The target was shikimate kinase from Bacillota.

Target sequence: MLIALIGDSCTGKSSIAEQLRSSMAATVFSGKDYLRLAKDETTAAALFKEQLAAAVAGGAIVYVISEPEQLDLLPKGALRVLVTASLETIQRRFTERMHGTLPAPVADMLKRKHGRFEAGEYALRIDTDQMSAAEACSRILSISLQDKAE

Starting binder sequence: QEEDDEDDIWEFLWEILDFLEELVETNDEDNPEAFPEVVRFMRWFFKRREGDPAFRRRRYTIKRLRRRFDKIARRWRRRR

Modelled complex:
């Protein structure tokens, strides 16, 4: 099974991925982690695509995506989950994570990029302003089990 | 709780590098202080995280981030 958690940085994707890792013994990849698979970036991406495709047929991978170009790595059959939060929440989470530091240019970058994934097609949309990581994990697992039963 | 948020930061660093590269390419005419401010932030971040187990788990990612950061910084200096 392949689950893709897609959304802007600081929306809570990692918290959901950790819950999924624990609940289903999934392997978690984030962003460009696949670059460790080979020195050459094209080769690393090809190897990663093979792992993602294999996970659709069996196994368990969660791929956390914050960059639009990473969507191109997803095979057909990935369970696509959109993860959102308000810009205010994203900036607050960034500031907390960075011990009170949010440079103005970075804040402007977060604002400019906010919502860039919303137009896509998703099996599930999660707003972490409203839903906890545990609730999100339960919803994702419920959809995954329905697919398997069919 | 802070451990849950830690893993998202590595992807955000790639976005910051994309932003720095954009500032170099556009000549930063609208906000000339943005590049040095973000560079100071990046240096502060890497320094505080030395010895962090999360850094160790991400060592290939960090090497590639640092390499790209150095390349961007060199491009910025050549423009001056």
């Amino acid at each position: 099974m392949l689950i893709a958690l897609i959304g802007d940085s600081c929306t809570g994707k990692s918290s959901i991925a950790e819950q999924l890792r624990s609940s289903m013994a999934a392997t978690v990849f984030s962003g460009k982690d696949y670059l460790r698979l080979a020195k050459d970036e094209t080769t690393a991406a090809a190897l990663f695509k093979e792992q993602l495709a294999a996970a659709v047929a069996g196994g368990a991978i969660v791929y956390v995506i914050s960059e639009p170009e990473q969507l191109d790595l997803l095979p057909k059959g990935a369970l696509r989950v959109l993860v959102t939060a308000s810009l205010e929440t994203i900036q607050r989470r960034f500031t907390e994570r960075m011990h009170g530091t949010l440079p103005a240019p970075v804040a402007d970058m977060l604002k400019r990029k906010h919502g860039r994934f919303e137009a896509g097609e998703y099996a599930l949309r999660i707003d972490t302003d409203q839903m906890s990581a545990a609730e999100a994990c339960s919803r994702i697992l419920s959809i995954s089990l329905q697919d398997k039963a069919e | 709780q802070e451990e849950d948020d830690e893993d998202d930061i590595w992807e955000f660093l790639w976005e910051i590098l994309d932003f720095l590269e954009e500032l170099v390419e556009t000549n930063d005419e609208d906000n000339p202080e943005a590049f040095p401010e973000v560079v100071r932030f990046m240096r502060w971040f890497f320094k505080r995280r030395e010895g962090d187990p999360a850094f160790r788990r991400r060592r290939y990612t960090i090497k590639r981030l640092r390499r790209r950061f150095d390349k961007i910084a060199r491009r910025w200096r050549r423009r001056r």

All structures and effects described here were computed, and none was measured in an experiment.

The first mutant changed F to E at position 45, in the binder's second helix, where the ring had rested on target M98. It came out ahead in the prediction and became the parent sequence. The glutamate kept that contact and added a hydrogen bond to target H99, so a polar tip probably suited this spot.

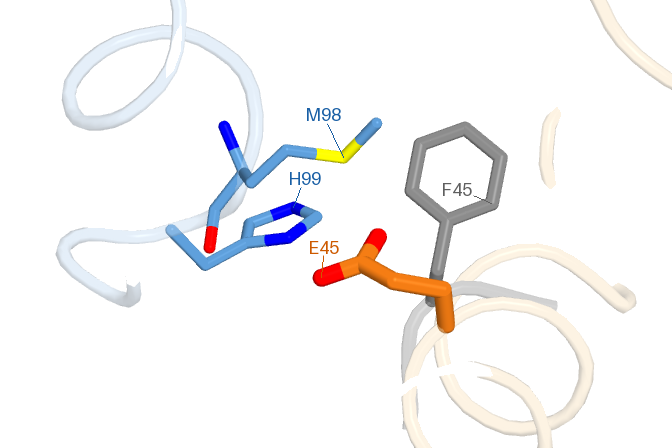
F to E at position 45 beside target M98 and H99, with the old side chain gray, the new one orange and target residues blue. Dashes in these pictures mark polar contacts in a single prediction; the text follows the consensus of the predictions, so the two can differ.

Next came D to E at position 5, in the first helix, where the aspartate had formed a salt bridge with target R97. Predicted binding was about the same, and the parent sequence stayed. The glutamate found no steady partner, suggesting that this bridge was dispensable.

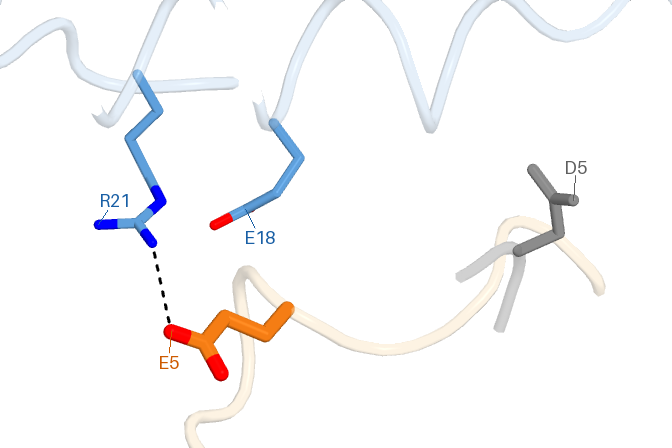
D to E at position 5 with target E18 and R21, the old binder overlaid on the new pose.

Another mutant combined I to K at position 9, E to K at 45, R to P at 57 and R to Y at 64. Binder I9 had touched target R97 and M98, E45 had met M98 and H99, and R57 had no steady partner. Binder R64 had engaged target L35, the K39 backbone and E41. The mutant fell far behind in the prediction and was dropped. It could not be placed reliably on the target, so contacts offered no explanation. Lysines near target R97 or a proline in the third helix could each have hurt.

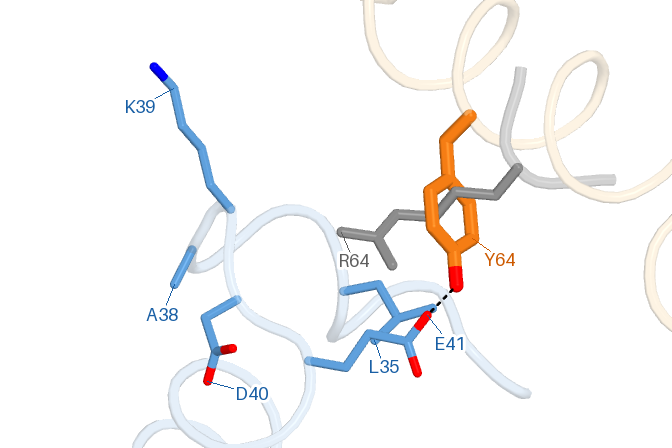
R to Y at position 64, with target L35, K39 and E41.

E to R at position 3 was paired with D to A at position 4. The glutamate had no lasting target contact, and the aspartate only grazed target S14 and S15. This mutant greatly outperformed the parent sequence in silico and replaced it. The alanine settled against both serines, while the arginine lay near the like-charged target R21. A small, helix-favoring residue may have let the helix seat closer, though neither mutation was tested alone.

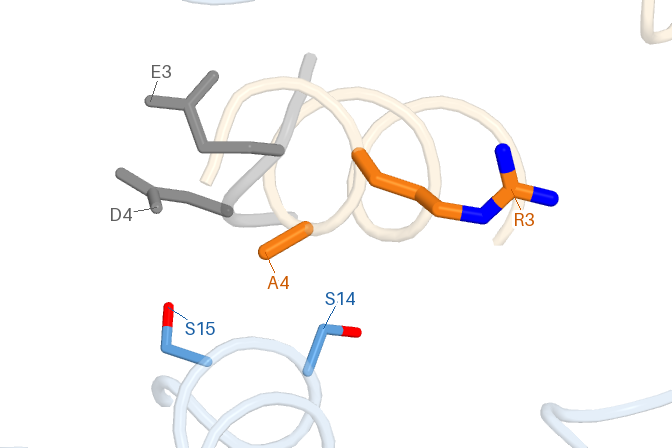
D to A at position 4 and E to R at 3, with target S14 and S15.

The next mutant carried D to E at position 5, F to M at 12, A to G at 34 and V to T at 38. Binder D5 had paired with target R97, and F12 had nestled among target S9, C10, I90, F94 and M98. Binder A34 and V38 had covered target P105, with the valine also reaching V106. Predicted binding was worse, and the mutations were discarded. The methionine missed S9 and I90, the glycine and threonine hardly reached their partners, and the glutamate touched R97 without a salt bridge. Thinner hydrophobic packing was a likely cause.

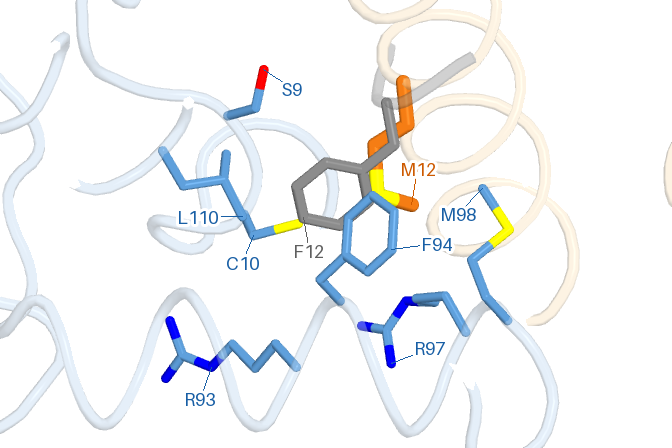
F to M at position 12, with target S9, C10, F94 and M98.

D to W at position 8 came with E to L at position 11. The aspartate had touched target C10 and paired with R97, while the glutamate had a salt bridge to target K13 and a hydrogen bond to S66. The pair was expected to reduce affinity sharply and was not kept. The tryptophan reached target F94 and M98, and the leucine lay against S66, but both salt bridges were gone. Extra nonpolar contact apparently could not replace acids facing this basic patch.

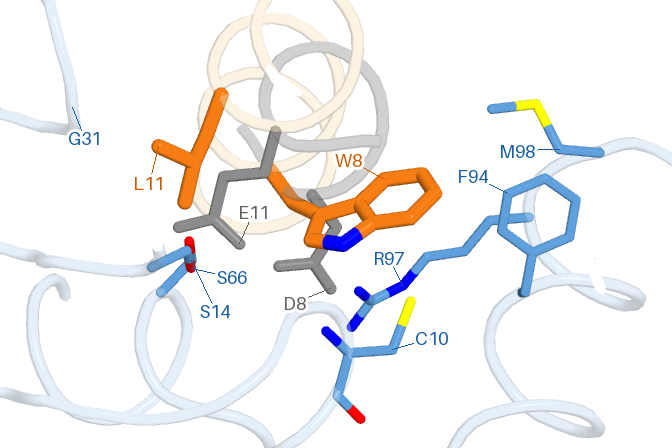
D to W at position 8 and E to L at 11, with target C10, S66, F94 and R97.

Then came E to L at position 15, N to P at 27, R to L at 48 and R to I at 64. Binder E15 had bonded with target S9 and R116 and touched M109, but sat near the acidic E67. The loop residue N27 had no steady partner, R48 lay against target H99, and R64 skimmed target L35. This mutant was predicted to bind better and became the parent sequence. The leucines kept the M109 and H99 contacts, the isoleucine fitted against L35, and the proline stayed clear of the target. Relief from repulsion by E67 and closer nonpolar packing may have helped, but the credit could not be divided.

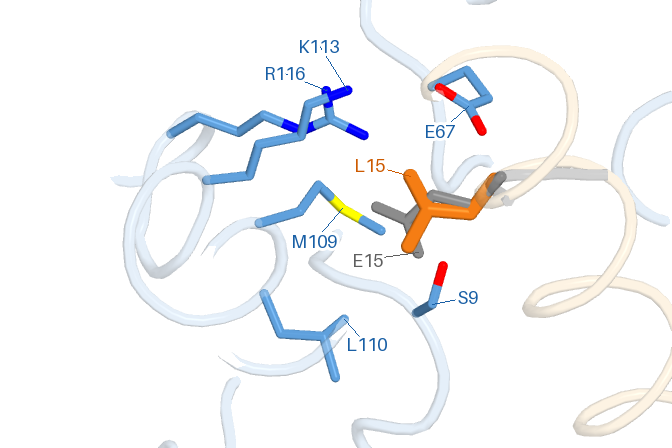
E to L at position 15, with target S9, E67, M109 and R116.

W to D at position 14 was combined with Y to F at position 60, in the fourth helix. The rings had lain against target K32 and R36, respectively. The mutant underperformed in silico and was set aside. Neither replacement held a steady contact, and binder R68 lost its salt bridge to target E41, suggesting that this flank had loosened.

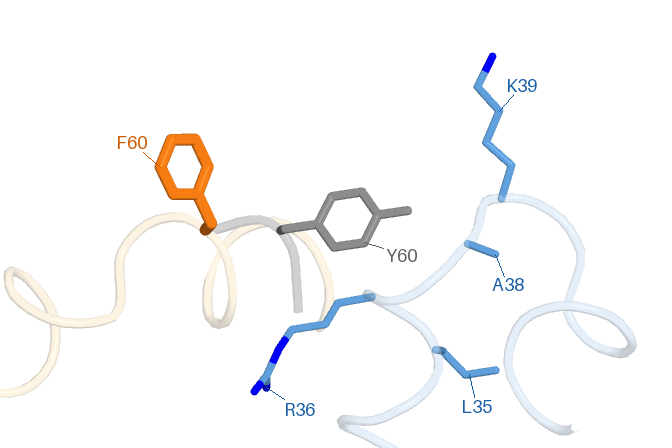
Y to F at position 60, with target L35, R36, A38 and K39.

Y to F at position 60 was also tried with G to R at position 51. The tyrosine had leaned on target R36, and the glycine sat in a loop with no steady partner. The prediction was essentially level, so the parent sequence remained. The phenylalanine touched target L35 and R36, and the arginine engaged nothing, consistent with little net change.

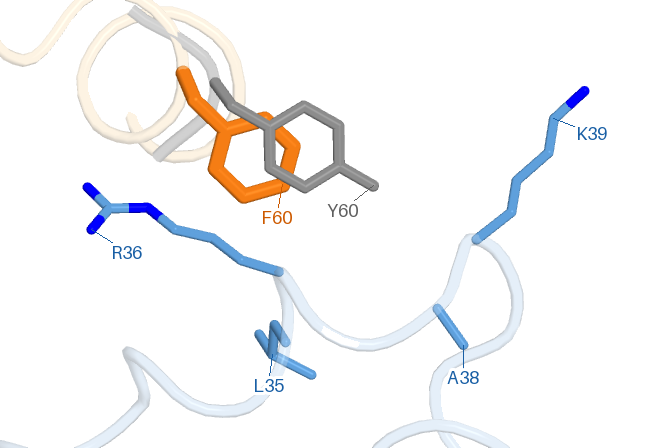
Y to F at position 60, near target L35 and R36.

A single mutant then changed Y to F at position 60, the ring beside target R36. Expected affinity hardly moved, and the mutation was not retained. The R36 contact survived, so the hydroxyl seemed unnecessary. By inference, the earlier double mutant had suffered mainly from losing binder W14.

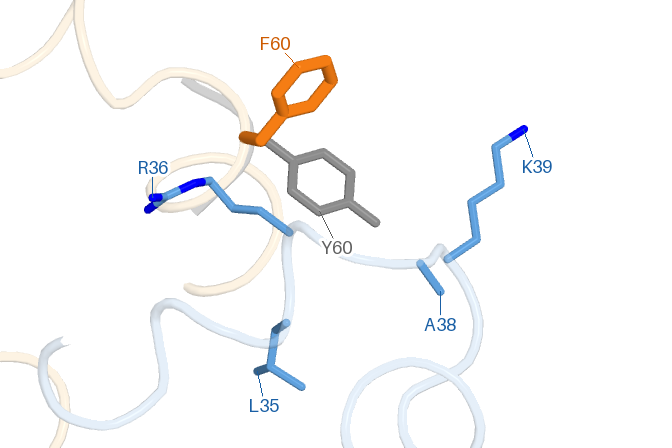
Y to F at position 60 alone, near target L35 and R36.

The following mutant had D to G at position 8 and E to S at position 22. Binder D8 had touched target C10 and paired with R97, while E22 had paired with target R112 and K113. It came out behind in the prediction and was dropped. The glycine made only glancing contacts, and the serine had no steady ones. Lost charge pairing was the likely reason, and glycine may also have weakened the helix.

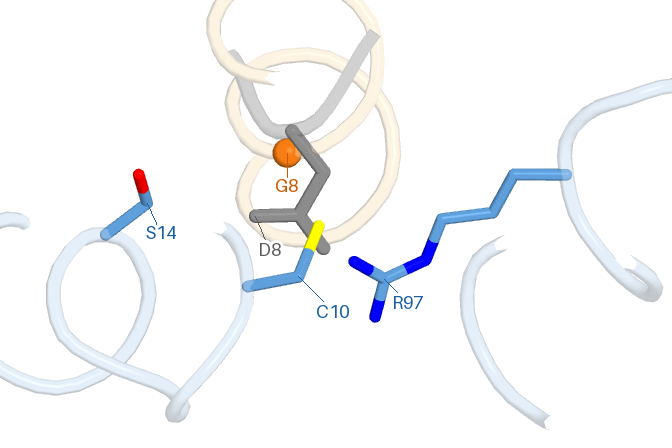
D to G at position 8, with target C10, S14 and R97.

F to T at position 41 replaced a second-helix ring that had lain among target F94, M98, T101 and P103. The mutant was predicted to bind far worse and was rejected. The threonine reached only P103, and binder F12 lost contact with target I90. The small polar side chain probably left this largely hydrophobic patch unfilled.

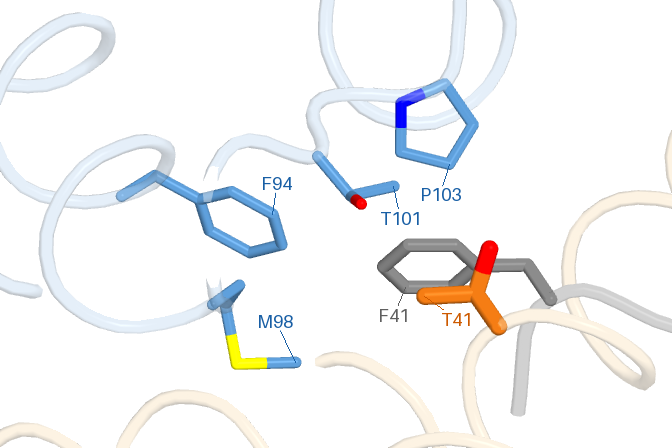
F to T at position 41, with target F94, M98, T101 and P103.

G to R at position 51, a loop site without steady target contact, was then tested alone. It performed about as well in silico as the parent sequence, which was retained. The arginine also found no partner, as would be expected away from the interface.

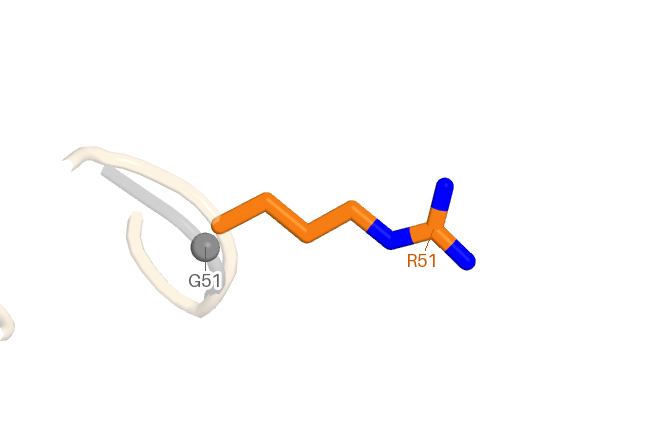
G to R at position 51, with no target residue close enough to draw.

Another combination was F to H at position 19, A to S at 34, E to D at 45 and L to I at 48. Binder F19 had covered target P105 and M109, and A34 had touched P105. Binder E45 had met target M98 and H99, and L48 had rested on H99. The set was expected to reduce affinity and was not carried forward. The histidine lost P105, the serine only brushed it, and the shorter aspartate lost the hydrogen bond to H99, although the isoleucine kept its contact. Poorer coverage of P105 and shorter reach at position 45 may both have contributed.

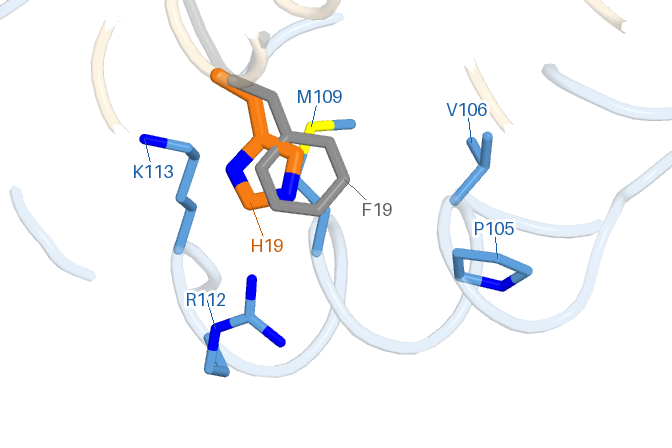
F to H at position 19, with target P105, V106 and M109.

D to E at position 5 was tried alone on the current parent sequence, where the aspartate paired with target R97. Again the prediction showed no real difference, and the aspartate stayed. The glutamate touched R97 without a salt bridge, further evidence that this bridge mattered little.

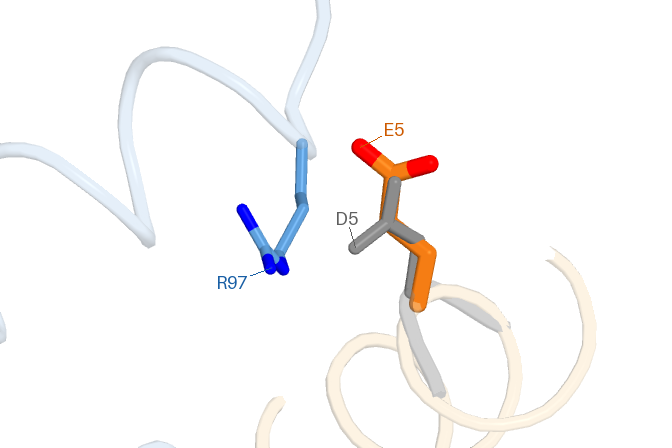
D to E at position 5, beside target R97.

A further mutant combined R to H at position 3, F to Y at 12, L to I at 13 and D to E at 18. Binder R3 had paired with target E18, and F12 had contacted target S9, C10, I90, R93, F94 and M98. Binder L13 had touched target M98, while D18 had paired with target K32 near E67. The mutant underperformed in silico and was discarded. Both salt bridges disappeared, the glutamate pressed against the like-charged E67, and the isoleucine lost M98. The tyrosine gained R97 but lost S9, I90 and R93, perhaps because its hydroxyl fitted poorly. No single cause could be separated.

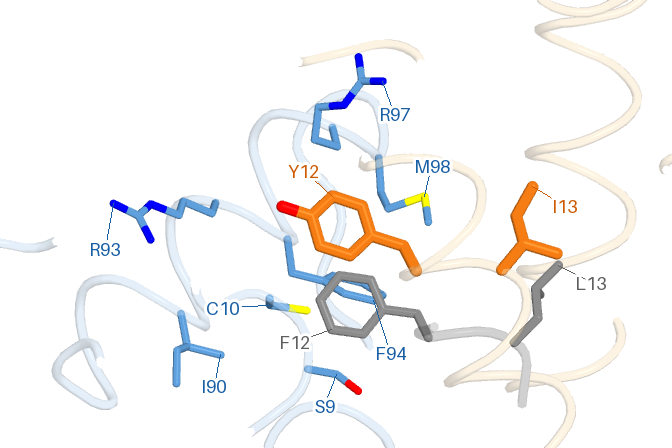
F to Y at position 12 and L to I at 13, with target S9, I90, R93, F94 and M98.

The best design was the seventh mutant, predicted to bind far better than the start. It carried R3, A4, L15, P27, E45, L48 and I64.

Final binder sequence: QERADEDDIWEFLWLILDFLEELVETPDEDNPEAFPEVVRFMRWEFKLREGDPAFRRRRYTIKILRRRFDKIARRWRRRR

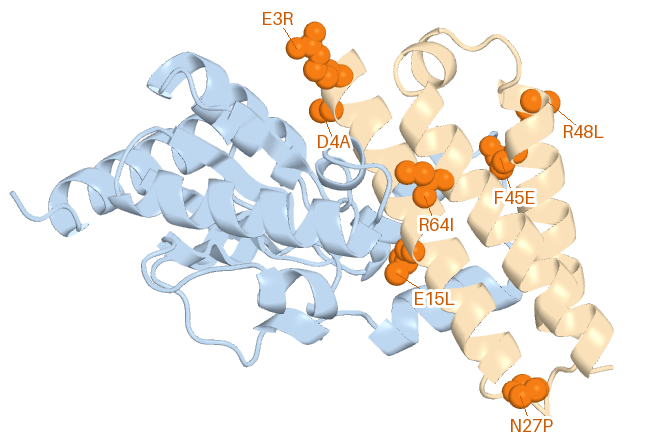
The final complex, with the target pale blue, the binder pale orange and side chains that differ from the start as orange spheres.

Overall, the predictions favored a hydrophobic center, with binder F41 and F12 against target F94 and M98, and binder F19, A34 and V38 over target P105. Around it they favored acids at binder positions 8, 11 and 22, facing target R97, K13 and the R112 and K113 pair. They also favored glutamate at position 45, reaching target H99, and tryptophan at 14, against target K32. Alanine at position 4 and aliphatic residues at 15, 48 and 64 accompanied predicted gains. Positions 5, 51 and 60 tolerated the mutations tried.

Only positions 41 and 45 showed a clear effect in single mutants, so the other preferences were less certain. The predictions argued against smaller or more polar residues in the hydrophobic center, and against removing the acids at positions 8, 11 and 22, even in exchange for more nonpolar contact.